# Substitutions in a nanobody designed against a DUF1858 protein

The target is a DUF1858 domain-containing protein from Eubacteriales.

Target sequence: MDLQNNEITIGALISNGAAKALLKKEFPEVANPLMLQMAKKMTLASVLNLARDRYPQEKIQRVLLELQAL

Starting nanobody, numbered sequentially along the chain: QVQLQESGGGLVQAGGSLRLSCTTSGFTDDAYLLSWFRQAPGEEREFVGEIAAATGGTRYADSVKGRFTISRDNAKNTFYLQMNSLKTEDTAVYYCARLDFLSGGGSVEDYGPWGQGTQVTVSS

The two are predicted to dock like this:
Amino acid sequence: MDLQNNEITIGALISNGAAKALLKKEFPEVANPLMLQMAKKMTLASVLNLARDRYPQEKIQRVLLELQAL
Amino acid sequence: QVQLQESGGGLVQAGGSLRLSCTTSGFTDDAYLLSWFRQAPGEEREFVGEIAAATGGTRYADSVKGRFTISRDNAKNTFYLQMNSLKTEDTAVYYCARLDFLSGGGSVEDYGPWGQGTQVTVSS
Repeated sequence: MDLQNNEITIGALISNGAAKALLKKEFPEVANPLMLQMAKKMTLASVLNLARDRYPQEKIQRVLLELQAL
Repeated sequence: QVQLQESGGGLVQAGGSLRLSCTTSGFTDDAYLLSWFRQAPGEEREFVGEIAAATGGTRYADSVKGRFTISRDNAKNTFYLQMNSLKTEDTAVYYCARLDFLSGGGSVEDYGPWGQGTQVTVSS
């Protein structure tokens, strides 16, 4: 799917059911409903900036490629 | 330096009300939850409730739901815990803590920084 140079919001991204399933599988720690509500309002770029200190770059790159292939 | 400080504790009679404050410093974004915990002597820290800094969404432990309310001031550097209909069982040291976005939150080790705590004593 088109990630709009990572400017897509997480809310728009997860409106795609395959993307939602992929992100839920890869990041189960965002199960807290308050965290999900925050995420939906953020751009993918903003989330990636925060994620770089918490996840291996290899995992982030793999998930981005899988999202783009959808 | 990211820091939290609780205030507003004291002695209050059962059925009374008290408002606690959590003042934040060094916070550069709203990508976090501000959570309240309490600890009675000889007990583990117990979750009370939390607020999402970016959205204002809240959730509460069943033991305090309907009695306690969490809010944030307009300047966004202070969070409040409004405690109504207080019971002797609410006697504890109350702490605020930050949970970063993407942190698990499944254990107290996921939270930080923590405040120093403020004592609330509810007398019968």

All structures and changes in binding described here come from computation, not experiment.

## E50M

The substitution E50M, in CDR2 of the nanobody, is expected to reduce affinity sharply relative to the starting design, which is the initial baseline. Binder E50 forms a hydrogen bond with N32 in a target loop. Methionine has similar reach but lacks the carboxylate that accepts this bond, and the variant cannot be placed reliably on the target. Loss of the polar contact is a plausible cause, and E50 is retained.

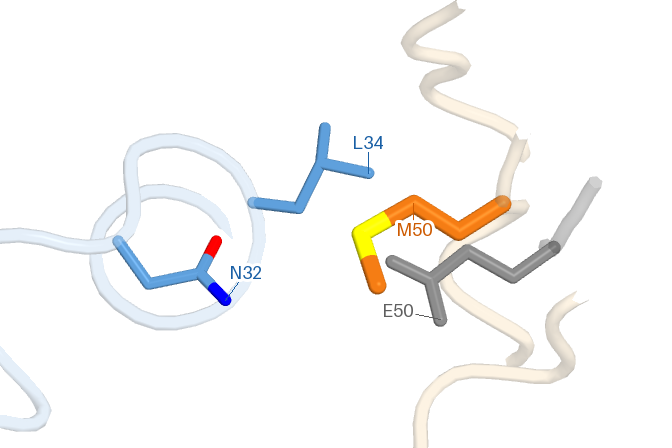
E50M near target N32 and L34, with the old side chain in gray, the new one in orange and target residues in blue. Throughout, dashed lines are the polar contacts of just the one model drawn; the text counts only contacts that most of the models share.

## Y32I

With Y32I in CDR1, the nanobody is predicted to bind more weakly than the baseline. Binder Y32 only grazes target M38, and the isoleucine variant has no well-defined binding mode. So marginal a contact does not explain the decline, although the ring may help to shape the binder's own loops. The substitution is dropped.

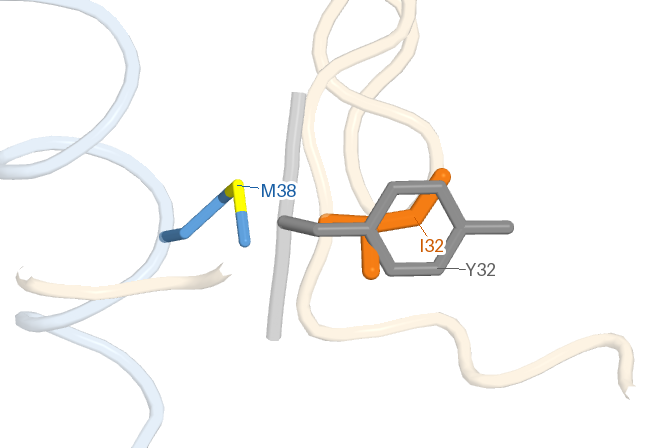
Y32I in the binder, shown with target M38.

## L102Y

The CDR3 substitution L102Y is disfavored by the calculation. Binder L102 rests against target V30, A51 and R54, where the nonpolar side chains and the aliphatic stem of the arginine suit a hydrocarbon partner. Tyrosine introduces an aromatic ring tipped with a hydroxyl, which may be costly to bury here. The variant yields no dependable complex in which to check that idea, and leucine stays in the baseline.

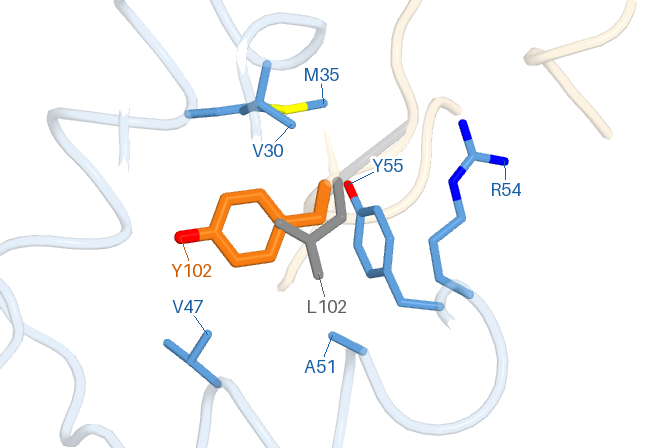
L102Y among target residues including V30, A51, R54 and Y55.

## L102K

Computed binding goes down steeply with L102K at the same CDR3 position. The leucine contacts with target V30, A51 and R54 give way to an uncertain placement of the whole nanobody. Lysine would bring a positive charge into a largely nonpolar site beside the positive R54, probably a greater penalty than a neutral hydroxyl incurs. The baseline is unchanged.

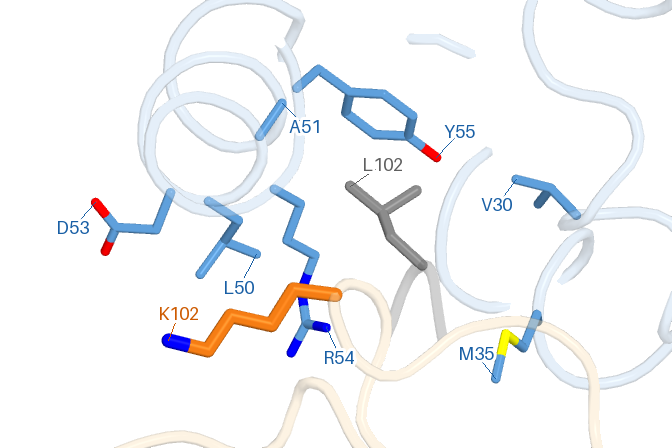
L102K superimposed on the baseline pose, with nearby target residues including V30, A51, D53 and R54.

## T58S

T58S, in CDR2, leaves predicted binding about the same. Threonine and serine each make only glancing contact with target L34. The substitution keeps the hydroxyl and removes a methyl group that appears to contribute little at this edge of the interface. It is not carried forward.

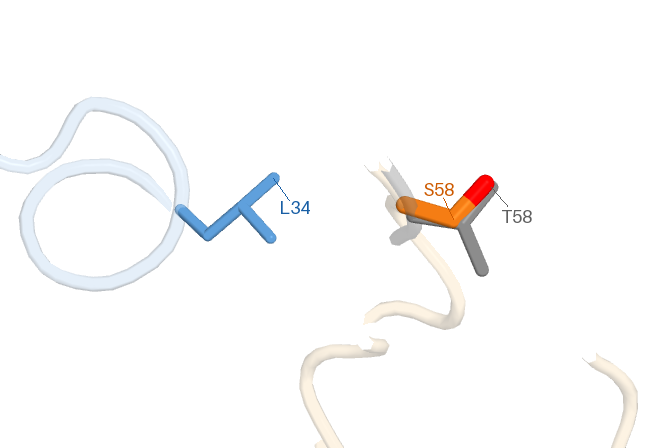
T58S beside target L34.

## L33W

The predicted effect of L33W, in CDR1, is strongly negative. Binder L33 lies against L34, M35 and M38, a hydrophobic patch on a target helix. Tryptophan is also hydrophobic, but its rigid double ring is much larger, and no credible bound arrangement emerges for the variant. The space probably cannot take the extra bulk, so L33 remains.

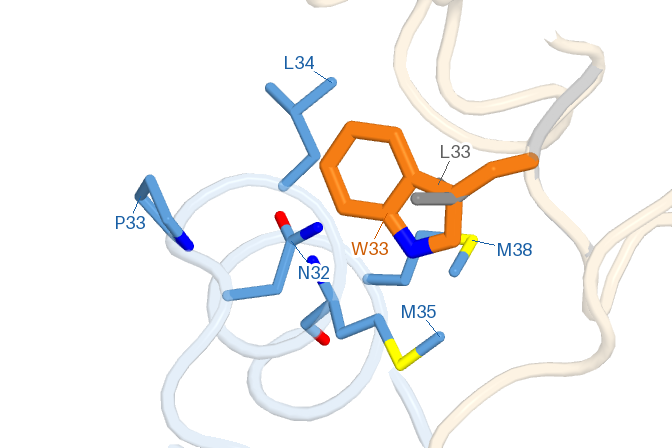
L33W overlaid on the baseline pose, near target N32, L34, M35 and M38.

## F101Y

F101Y, in CDR3, is expected to reduce affinity. Binder F101 sits in a pocket lined by target M35, A39, M42, V47 and L50, all of them nonpolar. Tyrosine adds only a hydroxyl, which would have to shed water without finding a good hydrogen-bond partner among these side chains. This explanation is an inference, since the variant's position on the target is unresolved. The baseline keeps F101.

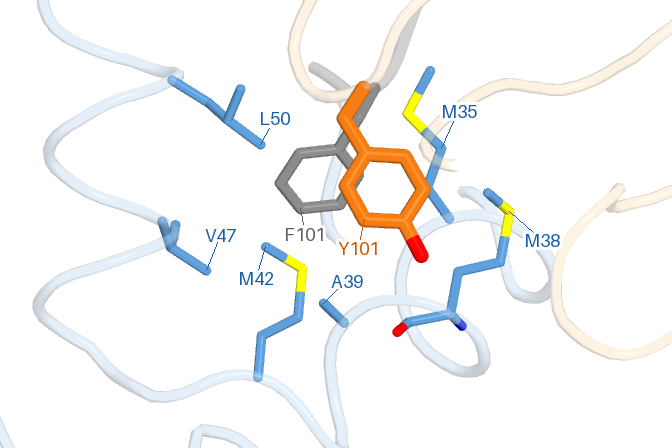
F101Y with target M35, M38, A39, M42, V47 and L50.

## T55G

Computed binding is essentially unchanged by T55G in CDR2. Binder T55 leans on target M38 and K41, whereas glycine, having no side chain, keeps no consistent contact with the target. The threonine contacts therefore seem to add little, which shows that a residue can touch the target without being essential. The substitution is not adopted.

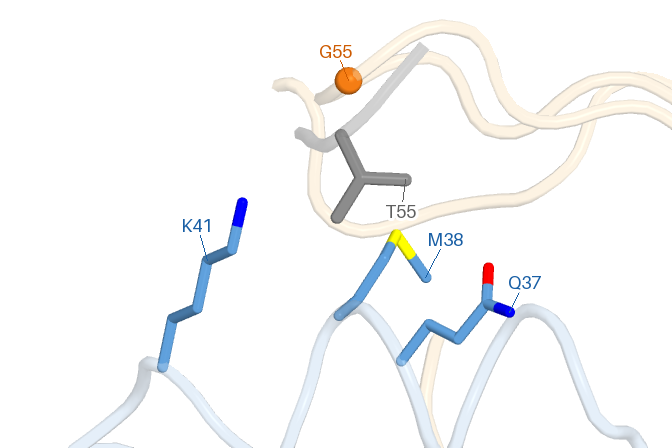
T55G alongside target Q37, M38 and K41.

## A52V

The CDR2 variant A52V is predicted to bind more weakly. The methyl group of binder A52 meets target M38 in the baseline, while the valine variant has no trustworthy docked structure. Valine branches close to the backbone and may crowd the target helix or neighboring binder residues, despite its suitable nonpolar character. Alanine is retained.

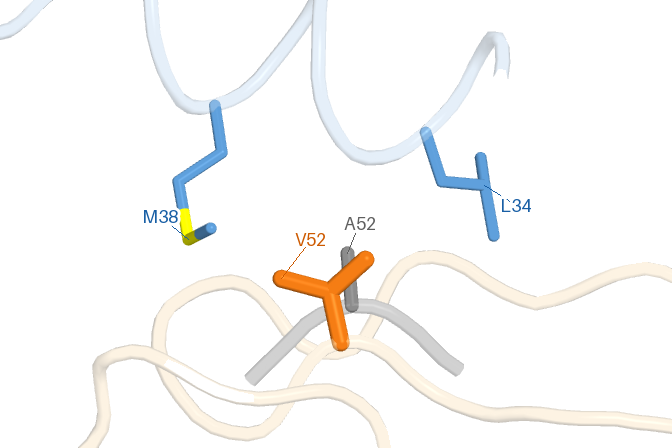
A52V next to target L34 and M38.

## L33S

L33S, in CDR1, is strongly disfavored by the calculation. Serine is short and polar, poorly equipped to replace leucine against target L34, M35 and M38, and the modelled complex becomes unreliable. Together with L33W, this result suggests that the position needs both hydrophobic character and moderate size. L33 again stays.

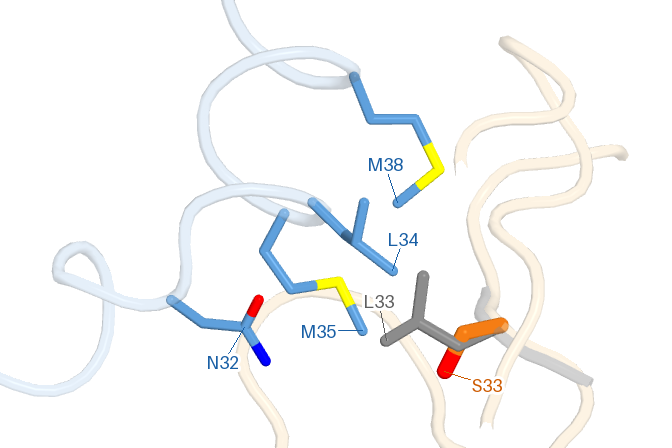
L33S with target N32, L34, M35 and M38.

## E50W

With E50W in CDR2, computed binding goes down by a large margin. The substitution removes the carboxylate that bonds to target N32, and the variant finds no convincing orientation on the target. Tryptophan and methionine differ greatly in shape yet fare similarly, which points to the missing polar group as a shared cause. The variant is set aside.

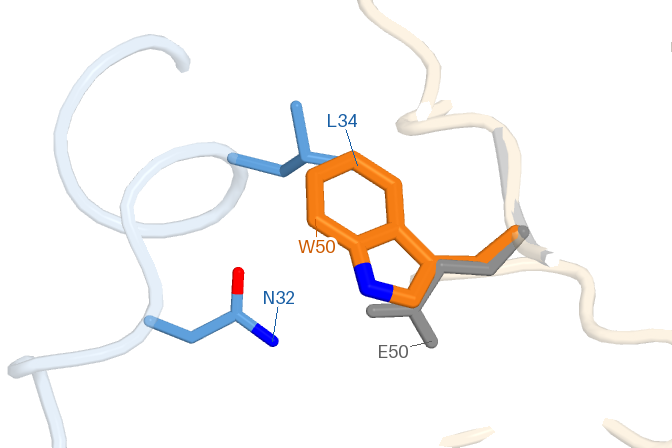
E50W placed on the baseline pose, beside target N32 and L34.

## L102F

The CDR3 substitution L102F is expected to enhance affinity. Phenylalanine preserves the leucine contacts with target V30, A51 and R54 and extends to L50 and Y55, while its backbone forms a hydrogen bond with R54. Elsewhere, binder A31 comes to rest on target L50, binder A52 loses its contact with target M38, and binder S103 loses its hydrogen bond to target R54.

The broader nonpolar surface of the ring appears to outweigh these losses. Because tyrosine differs only by its hydroxyl, the comparison also suggests that L102Y suffers from that group and not from the ring. The L102F variant becomes the baseline.

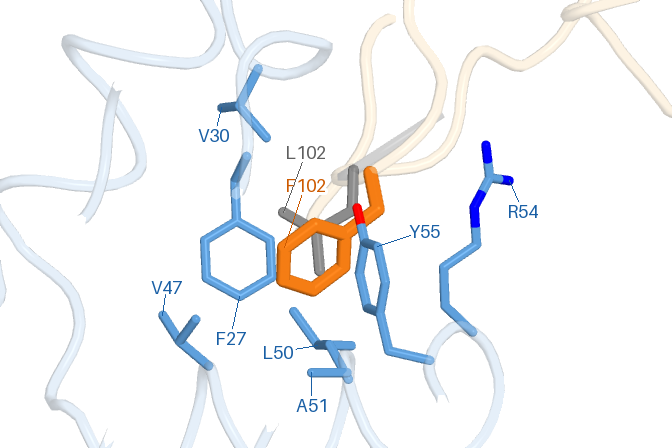
L102F among target residues including V30, L50, A51, R54 and Y55.

## A54K

Adding A54K in CDR2 has a positive predicted effect. Binder A54 contacts target M38, and lysine keeps that contact while reaching M42. Binder A52 also gains a contact with target L34. No salt bridge appears, so the benefit plausibly comes from the lysine's long hydrocarbon stem lying along the methionines, with its charged tip free to remain in water. A54K joins L102F in the baseline.

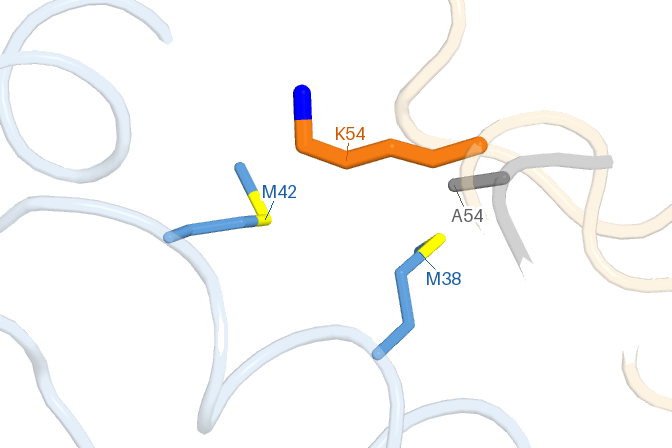
A54K with target M38 and M42.

## G104A

The calculation is neutral toward G104A in CDR3. Binder G104 lightly brushes target E29 and N32, and alanine settles more fully against E29. A methyl group beside a charged loop residue probably offers little hydrophobic benefit, so closer contact need not mean tighter predicted binding. The baseline keeps glycine.

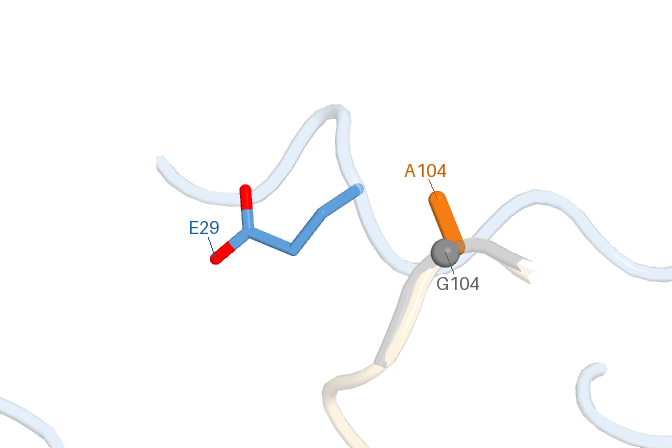
G104A beside target E29.

## E50N

The nanobody carrying E50N in CDR2 is predicted to bind more weakly than the baseline. The hydrogen bond to target N32 disappears, leaving the asparagine in faint contact with target L34. Asparagine can form hydrogen bonds, but it is uncharged and one carbon shorter than glutamate. Polarity alone thus seems insufficient, and reach, charge or both may matter. E50 is retained.

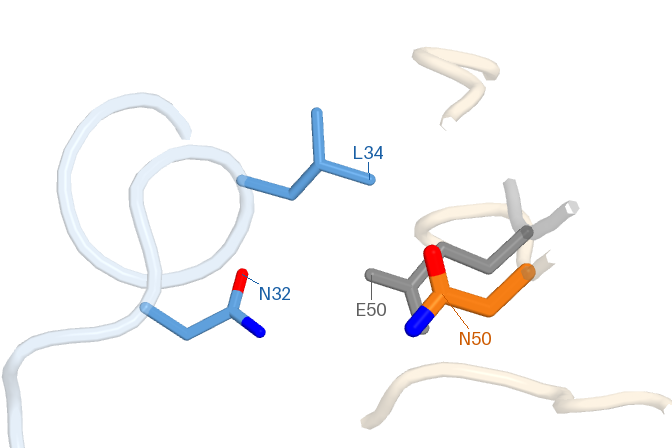
E50N near target N32 and L34.

## F101M

F101M, in CDR3, is expected to reduce affinity greatly. Methionine still contacts target M35, A39 and M42 and adds M38, but it does not reach V47 or L50 as phenylalanine does. The contacts of binder A31 with target L50 and binder A52 with target L34 are also lost, although binder T55 gains one with target K41. A slender, flexible chain apparently cannot fill the pocket as the flat ring does, even though both are hydrophobic. The substitution is dropped.

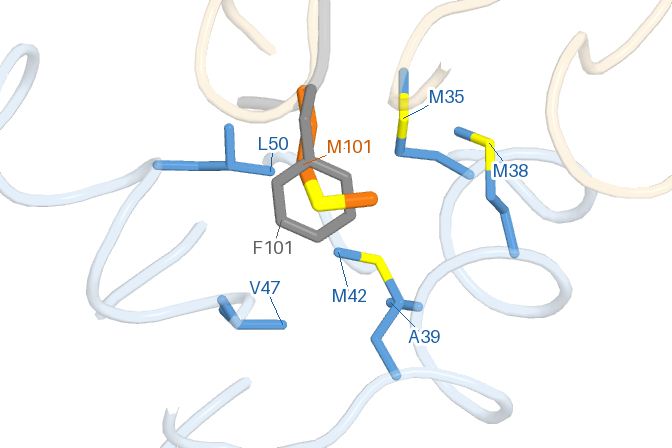
F101M amid target M35, M38, A39, M42, V47 and L50.

## F101R

The predicted effect of F101R at the same position is strongly negative. Arginine would put a charged group into the nonpolar pocket that phenylalanine occupies, and the variant's bound geometry cannot be established. Considered with the tyrosine and methionine variants, this suggests that the pocket selects for both ring shape and an absence of polar groups. F101 stays.

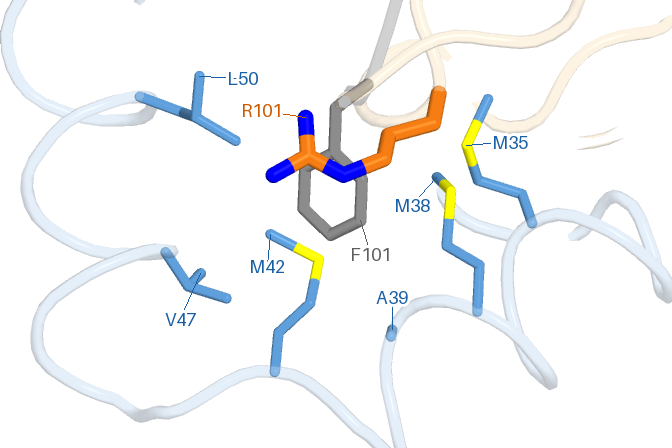
F101R superimposed on the baseline pose, with target M35, M38, A39, M42, V47 and L50.

## S103G

S103G, in CDR3, is favored by the calculation. In the current baseline, binder S103 only skims target E29 and R54, having lost its hydrogen bond when L102F was introduced. Glycine makes no persistent target contact itself, and the gains appear elsewhere: binder A31 meets target M42, binder A52 regains target M38, and binder F101 reaches target V30. Glycine permits backbone angles that are difficult for other residues, which may let the loop seat its aromatic side chains more snugly. S103G is carried forward.

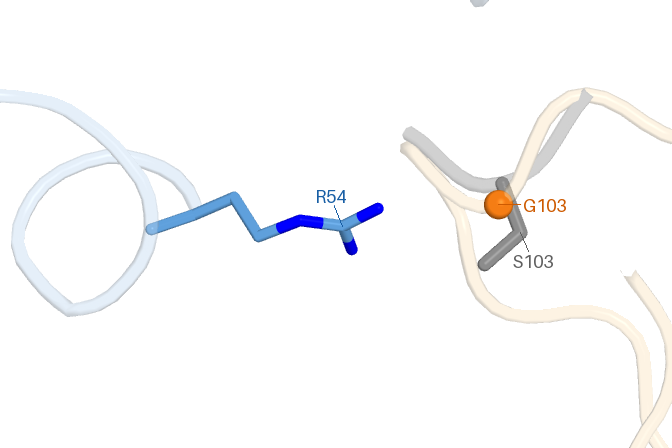
S103G beside target R54.

## The design with A54K, L102F and S103G

The best design overall combines A54K, L102F and S103G. It is predicted to bind much more tightly than the starting nanobody, and its interface is modelled with moderate confidence.

Final sequence: QVQLQESGGGLVQAGGSLRLSCTTSGFTDDAYLLSWFRQAPGEEREFVGEIAAKTGGTRYADSVKGRFTISRDNAKNTFYLQMNSLKTEDTAVYYCARLDFFGGGGSVEDYGPWGQGTQVTVSS

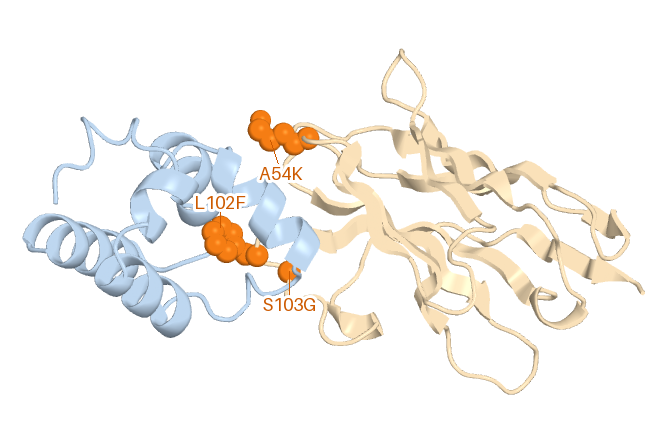
The final complex, with the target in pale blue, the binder in pale orange and the side chains that differ from the start as orange spheres.

## What the predictions favor against this target

The predictions favor a binder that covers the target's methionine-rich nonpolar surface with closely fitted side chains, led by adjacent phenylalanines in CDR3. Binder F101 fills the pocket formed by target V30, M35, A39, M42, V47 and L50. Binder F102 lies against target E29, V30, L50, A51, R54 and Y55 and bonds to R54 through its backbone. Tyrosine and a positively charged residue are disfavored at both positions, as is methionine at 101. Next to this pair, glycine is preferred to serine at 103, and binder G104 forms a backbone-to-backbone hydrogen bond with target E29.

Along the target stretch from L34 to M42, the preferred size depends on the binder position. The calculation favors a medium hydrophobic residue, leucine, at 33 and a small alanine at 52, while the long side chain of lysine suits 54. Binder R59 and L99 contact target L34 and M35, respectively, but their importance is untested. T55G, T58S and G104A have little computed effect, suggesting some latitude at those positions.

The polar contact with the clearest support joins binder E50 to target N32, and glutamate is preferred to every replacement tried. Overall, the predictions favor keeping that bond and both phenylalanine rings, while avoiding extra bulk at 33 and 52 and polar or charged groups at 33, 101 and 102.